Designing a nanobody against the Chloroflexota UPF0235 protein ENQ84_09470

The surface that the nanobody covers on ENQ84_09470, a UPF0235 protein from Chloroflexota, combines hydrophobic side chains from strands and a neighboring helix with a short acidic turn. The binding effects and structures described here come from computational prediction rather than measurement.

Target sequence: MTRHNVTLRDGRRGSALFVFVTPRSKRTEIVGLREDDTLHIRLAAPPIAGKANRELIRFLAEFLAVPPSQIEIVAGASGRKKLVSILGLDPDNVQEKLTQLRASSSQHP

Starting nanobody sequence: QVQLVETGGGLVQPGGSLRLSCTASGFSLALFSVTWYRQAPGKQRELVAVIRGILRSTNYTDSVRGRFTISRDNTKNMVYLQMNSLKPEDTAVYYCNVANTDSWGQGTQVTVSS

Predicted starting complex, target first:
Amino acid sequence: MTRHNVTLRDGRRGSALFVFVTPRSKRTEIVGLREDDTLHIRLAAPPIAGKANRELIRFLAEFLAVPPSQIEIVAGASGRKKLVSILGLDPDNVQEKLTQLRASSSQHP
Amino acid sequence: QVQLVETGGGLVQPGGSLRLSCTASGFSLALFSVTWYRQAPGKQRELVAVIRGILRSTNYTDSVRGRFTISRDNTKNMVYLQMNSLKPEDTAVYYCNVANTDSWGQGTQVTVSS
């Protein structure tokens, strides 16, 4: 089956990363990084795309300290693996936050 | 849409060295894992080395460990594969790719002639 190629926005204005979501969880939290640098996030939301996506955006906005309007799911909106764009946030800043999380604990944000 | 361009291949003698380069136009590689693969005629494409975008860790297939070094320079939007102590069995077309994509460039030919 041919996979759809992902269109990415120009990184000069923001960042992008892959996210894998697990809905129906007790808490919304980062589980960790997968081998391919896909960010695994549990969502306290049902597996309904609109609700899960809103919870994902809410959580990422809080974690990255940016307005939710700067976060867009640019591919995979109806699936569990998603490409997420964070406008106005430098990739180095995103990398630092995620690296700090890894250094502290893979189990907690 | 996400395509990388490989350069730096060529013909070298056994024991020689080459540095391959991988870049993308209009797309930042900074947070993505980049993998070098190679494919010799009649063989399946095989993983050579990976550099993670977020954790910056590297890993290598056993046959190149200690001889090849993958690195990145995000200010130039480049990923490199430094290949030392080259052997005839390293002869292949080398490709770089972003994880989770099926978009492949033309690759760059490395030929190690005994």

Numbering runs sequentially along each chain and follows no antibody scheme.

In the starting model, all three binding loops reach the target. CDR1 is largely hydrophobic, placing L31 against target helix residues P91, V94 and Q95, and F32 on target strand residues A16, F18 and L83. CDR2 gathers around target D37, while its I54 also rests on target L33 and L98. From CDR3, N100 hydrogen-bonds to target D36, T38 and K81. Each round makes one or two replacements in the best design so far.

1. One would expect the G53R variant to bind more weakly than the starting design. Binder G53, in CDR2, hydrogen-bonds through its backbone to target D37. The variant cannot be placed reliably on the target, so its contacts are unknown, but this close backbone approach may leave no room for arginine. Glycine stays.

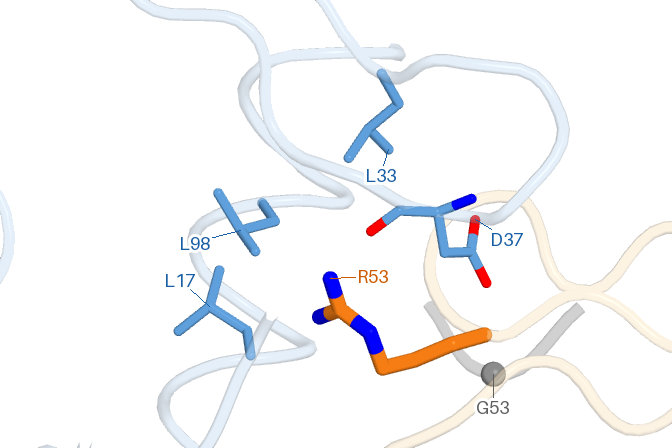
G53R is overlaid on the earlier pose, with the old side chain in gray, the new one in orange, and target L17, L33, D37 and L98 in blue. Throughout, dashed lines are the polar contacts of just the one model drawn; only those that persist from model to model count as bonds in the text.

2. As far as binding goes, F27V is predicted to be beneficial. In CDR1, phenylalanine lies against target L8, whereas valine only grazes target V6 and A16. These lighter contacts do not explain the gain, though a smaller residue might let the loop settle more comfortably. F27V is carried forward.

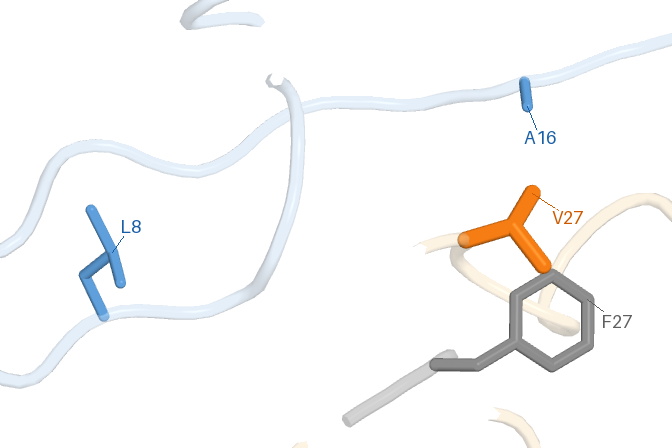
F27V is shown with target L8 and A16.

3. L31G/R56Y is computed to strongly disfavor complex formation. Binder L31 nestles among target L17, P91, V94 and Q95, while binder R56 forms a salt bridge with target D92 and leans on Q95. No dependable pose emerges for the variant. Glycine removes a hydrophobic side chain and tyrosine removes a charge, so either could be responsible. Both are discarded.

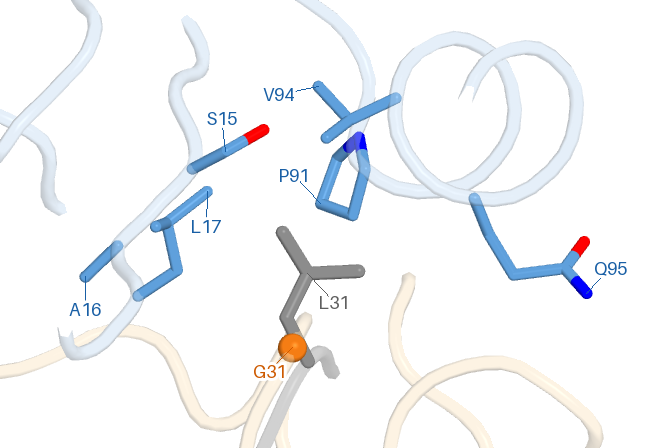
L31G is overlaid on the earlier pose among target L17, P91, V94 and Q95.

4. Judged against the best design so far, the L55F variant's predicted hold is neither firmer nor looser. Leucine in CDR2 touches target R102, and phenylalanine adds target L33 and T99. Elsewhere, binder S33 and A99 gain contact with target D36, but S33 and the binder's I54 backbone lose hydrogen bonds to target D37. The gains and losses may cancel, and leucine is retained.

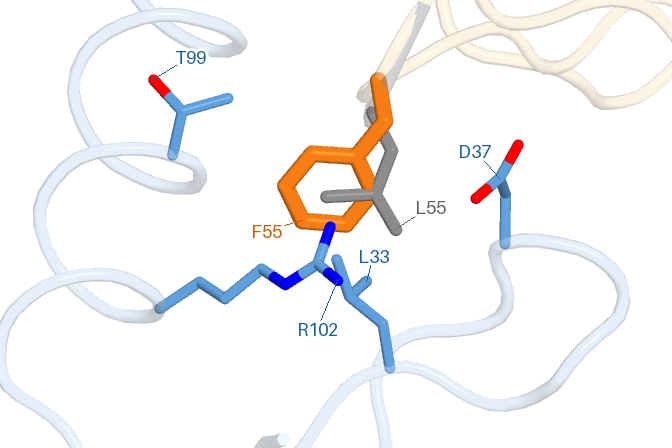
L55F is shown with target L33, D37, T99 and R102.

5. The L55W variant's engagement with the target is expected to remain about steady. Tryptophan keeps the contact with target R102 and adds T99, while binder N100 stops packing against target K81. As with phenylalanine, extra aromatic surface seems to be tolerated without paying off. Leucine again stays.

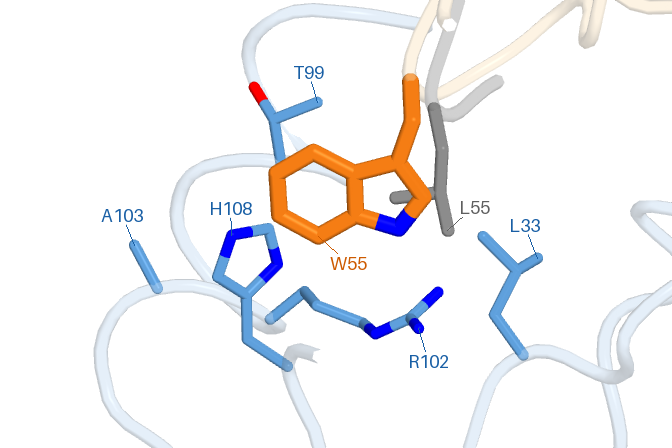
L55W appears beside target L33, T99, R102, A103 and H108.

6. Compared with the best design so far, N100T would be expected to bind more weakly. This CDR3 asparagine lies against target F18 and K81 and hydrogen-bonds to D36, T38 and K81. Threonine lacks the amide and branches next to the backbone, which could alter either hydrogen bonding or loop shape. Without a trustworthy pose, the cause remains open. The replacement is dropped.

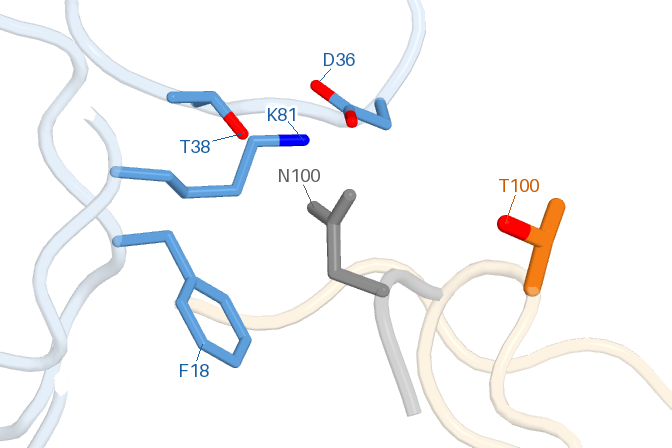
N100T is superimposed on the earlier pose near target F18, D36, T38 and K81.

7. For predicted binding, A30W is highly detrimental. The small CDR1 alanine sits against target P91 on the helix, and the tryptophan variant has no reliable placement. A plausible reading is that a site suited to a methyl group cannot accommodate an indole ring. Alanine is kept.

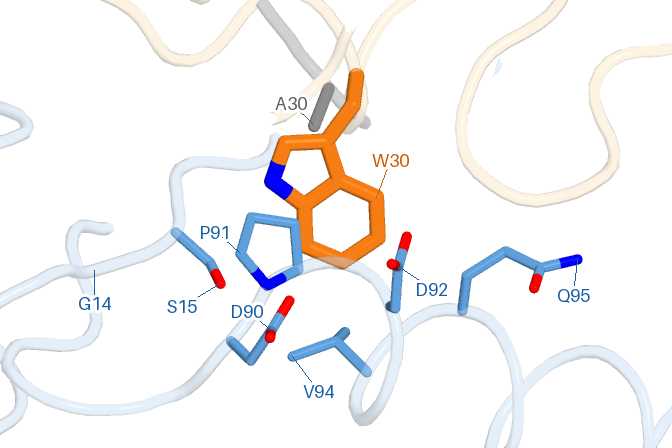
A30W is overlaid on the earlier pose near target G14, S15, P91 and D92.

8. G53S/R56E is predicted to weigh heavily against complex formation. Beforehand, the binder's G53 backbone bonds to target D37, and its R56 pairs with target D92 and touches Q95. The variant's pose is uncertain. Glutamate could repel D92, and serine could crowd the approach to D37, but their effects cannot be separated. Neither is adopted.

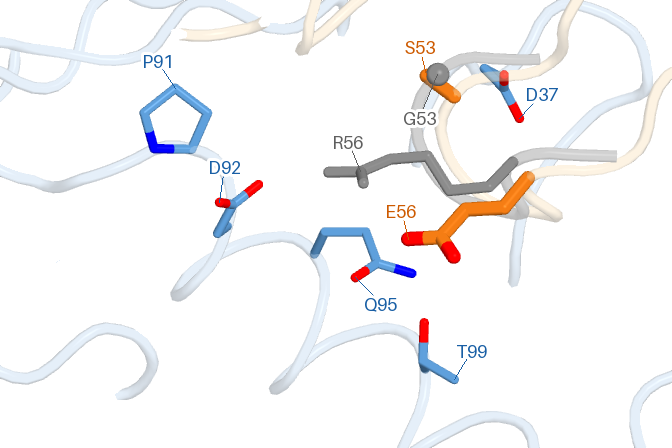
G53S/R56E is laid onto the earlier pose with target D37, D92 and Q95.

9. Judged against the best design so far, the A99N variant's modelled hold is much firmer. Alanine in CDR3 only brushes target F18 and D36. Asparagine packs against F18, hydrogen-bonds to target T38 and the D36 backbone, and bonds through its own backbone to target K81. Binder N100 meanwhile gives up its hydrogen bonds to D36, T38 and K81, which suggests that position 99 is better placed to serve this polar patch. A99N joins F27V.

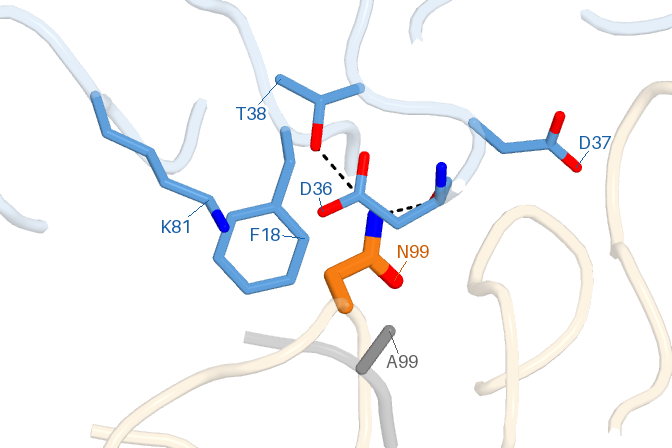
A99N is shown with target F18, D36, T38 and K81.

10. The V27T/N99R variant's predicted engagement fades sharply. Binder position 27 stays peripheral, trading a glancing contact with target A16 for one with V6. Arginine at 99 rests on target D36 but loses asparagine's hydrogen bonds and its contact with target F18. Binder N100 regains a bond to D36, while binder L31 and T101 lose their packing on target Q95 and F18, respectively. The contacts point toward N99R, although neither replacement is tested alone. Both are set aside.

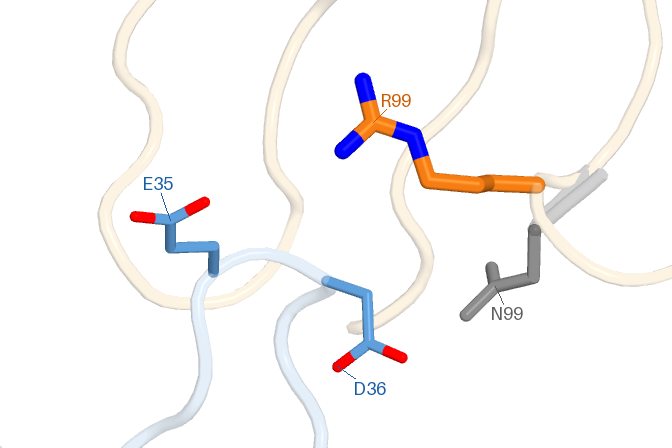
N99R is shown near target E35 and D36, with the old binder laid onto the new pose.

11. One would expect N99Q to bind less tightly than the best design so far. Glutamine keeps the backbone hydrogen bond to target K81 and touches D36, but loses the packing on target F18 and the bonds to T38 and the D36 backbone. It offers the same amide as asparagine on a chain one methylene longer, so reach appears to matter as well as chemistry. Asparagine remains.

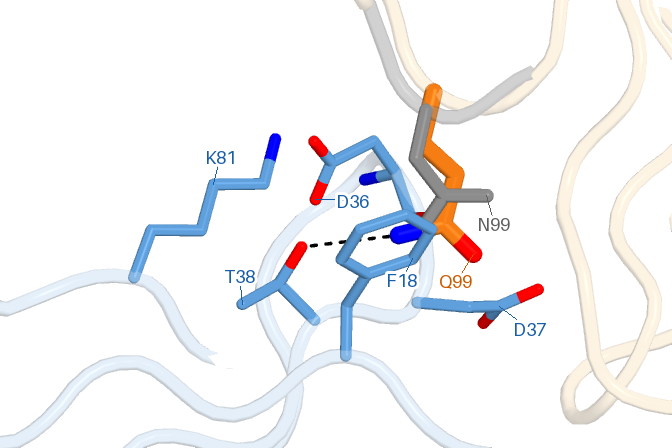
N99Q appears with target F18, D36, T38 and K81.

12. In terms of computed binding, L31Y is severely detrimental. Leucine fits among target L17, P91, V94 and Q95, where strand meets helix, and the tyrosine variant yields no convincing pose. This mostly nonpolar site may be unable to take a longer, rigid ring tipped with a hydroxyl. Leucine is retained.

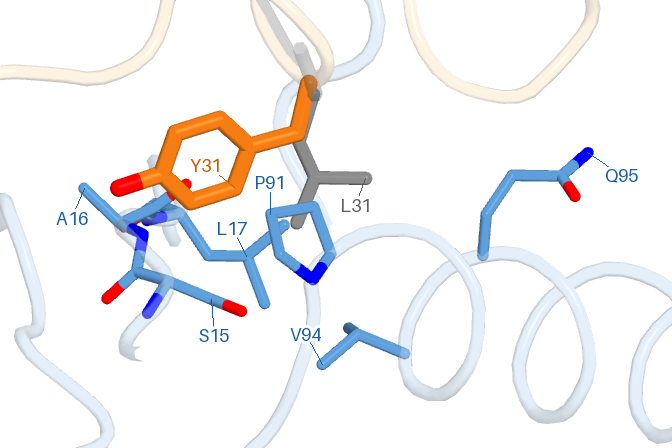
L31Y is overlaid on the earlier pose among target L17, P91, V94 and Q95.

13. S33G is predicted to disfavor complex formation. The CDR1 serine now lies against target D36, whereas glycine scarcely reaches target D37. Binder N100 gains contact with D36, but binder I54 loses its packing on D37, and binder N99 loses both its contact with target F18 and its bond to the D36 backbone. A side chain at 33 may therefore help seat the other loops. Serine stays.

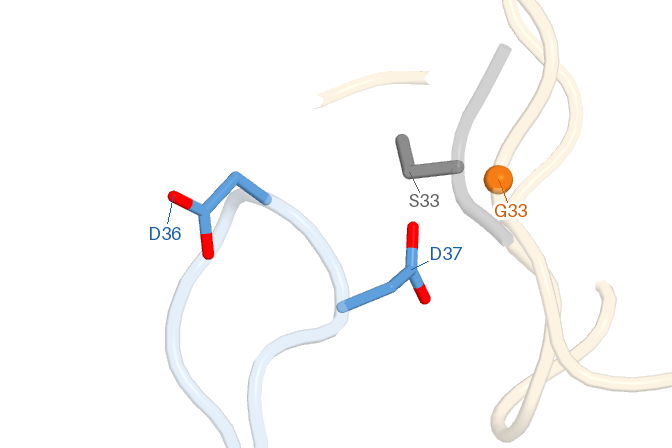
S33G is shown beside target D36 and D37.

14. Relative to the best design so far, S33M/L55R has a firmer predicted hold. Methionine rests on target D36, as serine does. Leucine at 55 touches target L33 and R102, whereas arginine packs against target L33 and D37, hydrogen-bonds to the target backbone at L33 and R34, and engages D37 through both a salt bridge and its own backbone. These gains may outweigh the nearby positive charge of R102 and the loss of binder R52's salt bridge to D37. Neither replacement is isolated, and they are carried forward together.

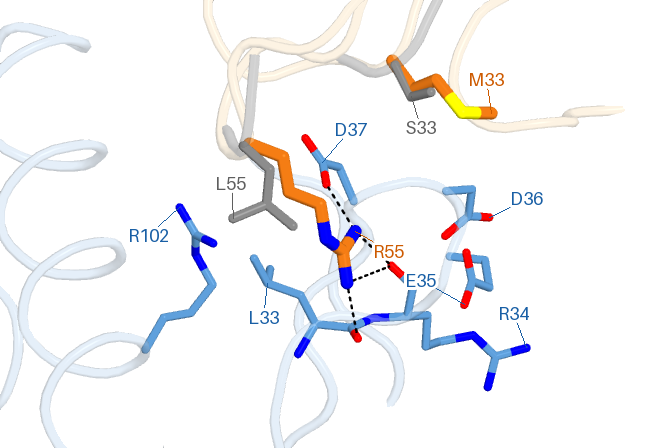
S33M/L55R is shown with target L33, R34, D36, D37 and R102.

15. With N100T made in this newer background, engagement is expected to fall steeply. By now, binder N100 only skims target D36 and K81. Threonine makes no lasting target contact, and the binder shifts its pose. Losing such light contacts does not explain so large an effect, but a role for asparagine in shaping CDR3 would fit both this result and round 6. N100 is kept.

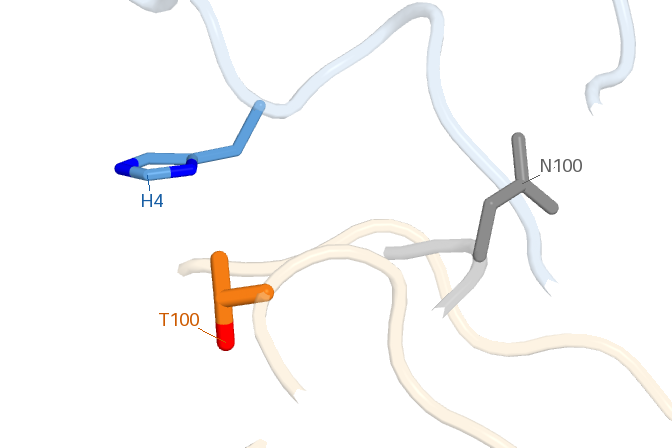
N100T is shown with target H4, with the old binder laid onto the new pose.

16. One would expect F32L/R55L to bind more weakly than the best design so far. Binder F32 spans target A16, L17, F18 and L83, while leucine reaches only L17 and F18, and binder V27 picks up L83. At 55, leucine touches target L33 and E35 and keeps the backbone bond to D37, but loses the salt bridge and the bonds to the target backbone. Either reduced hydrophobic coverage or lost polar contacts could account for the result. The pair is rejected.

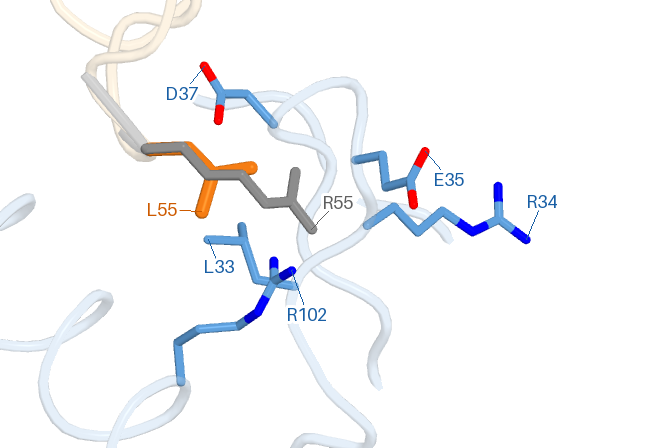
R55L appears with target L33, R34, E35, D37 and R102.

17. As far as predicted binding goes, R52Y is strongly detrimental. This CDR2 arginine hydrogen-bonds to the backbone of target E35 and lies against D37. The variant cannot be positioned with confidence. Even without its earlier salt bridge, a flexible, positive side chain probably suits the acidic turn better than a neutral ring does. Arginine stays.

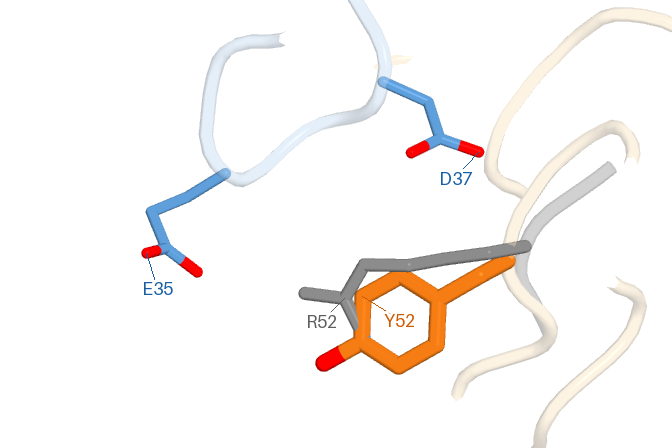
R52Y is overlaid on the earlier pose beside target E35 and D37.

The best design overall is F27V/S33M/L55R/A99N, from round 14. It is predicted to bind far better than the starting nanobody, and its interface is modelled with confidence.

Final sequence: QVQLVETGGGLVQPGGSLRLSCTASGVSLALFMVTWYRQAPGKQRELVAVIRGIRRSTNYTDSVRGRFTISRDNTKNMVYLQMNSLKPEDTAVYYCNVNNTDSWGQGTQVTVSS

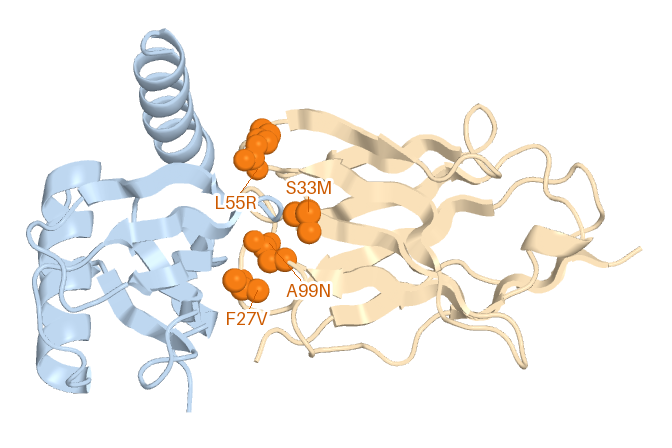
The final complex shows the target in pale blue and the binder in pale orange, with the side chains of F27V/S33M/L55R/A99N as orange spheres.

On the target's hydrophobic surface, the predictions favor closely fitted nonpolar side chains. These are a small A30 against target P91, an aliphatic L31 between strand and helix, and I54 against target L33 and L98. Binder F32 covers the strands, although its contribution is never isolated. At the edge, binder position 27 does better with valine than with phenylalanine.

Around the acidic turn, the predictions favor positive charge and well-placed hydrogen bonds. CDR2 supplies R52, the backbone of G53, and R55, which is favored in combination with M33 in CDR1. Binder R56 adds a charge pair with target D92 on the helix. In CDR3, the short amide of N99 gives the clearest single gain, linking target F18, D36, T38 and K81, while binder V98 and T101 also rest on F18. Binder N100 is worth keeping despite its scant direct contact.

The predictions argue against bulky replacements at binder positions 30, 31 and 53, tyrosine at 52, glycine at 33, longer side chains at 99 and threonine at 100. Removing the positive charge at 56 is suspect, though tested only in pairs, and aromatic bulk at 55 brings no expected advantage.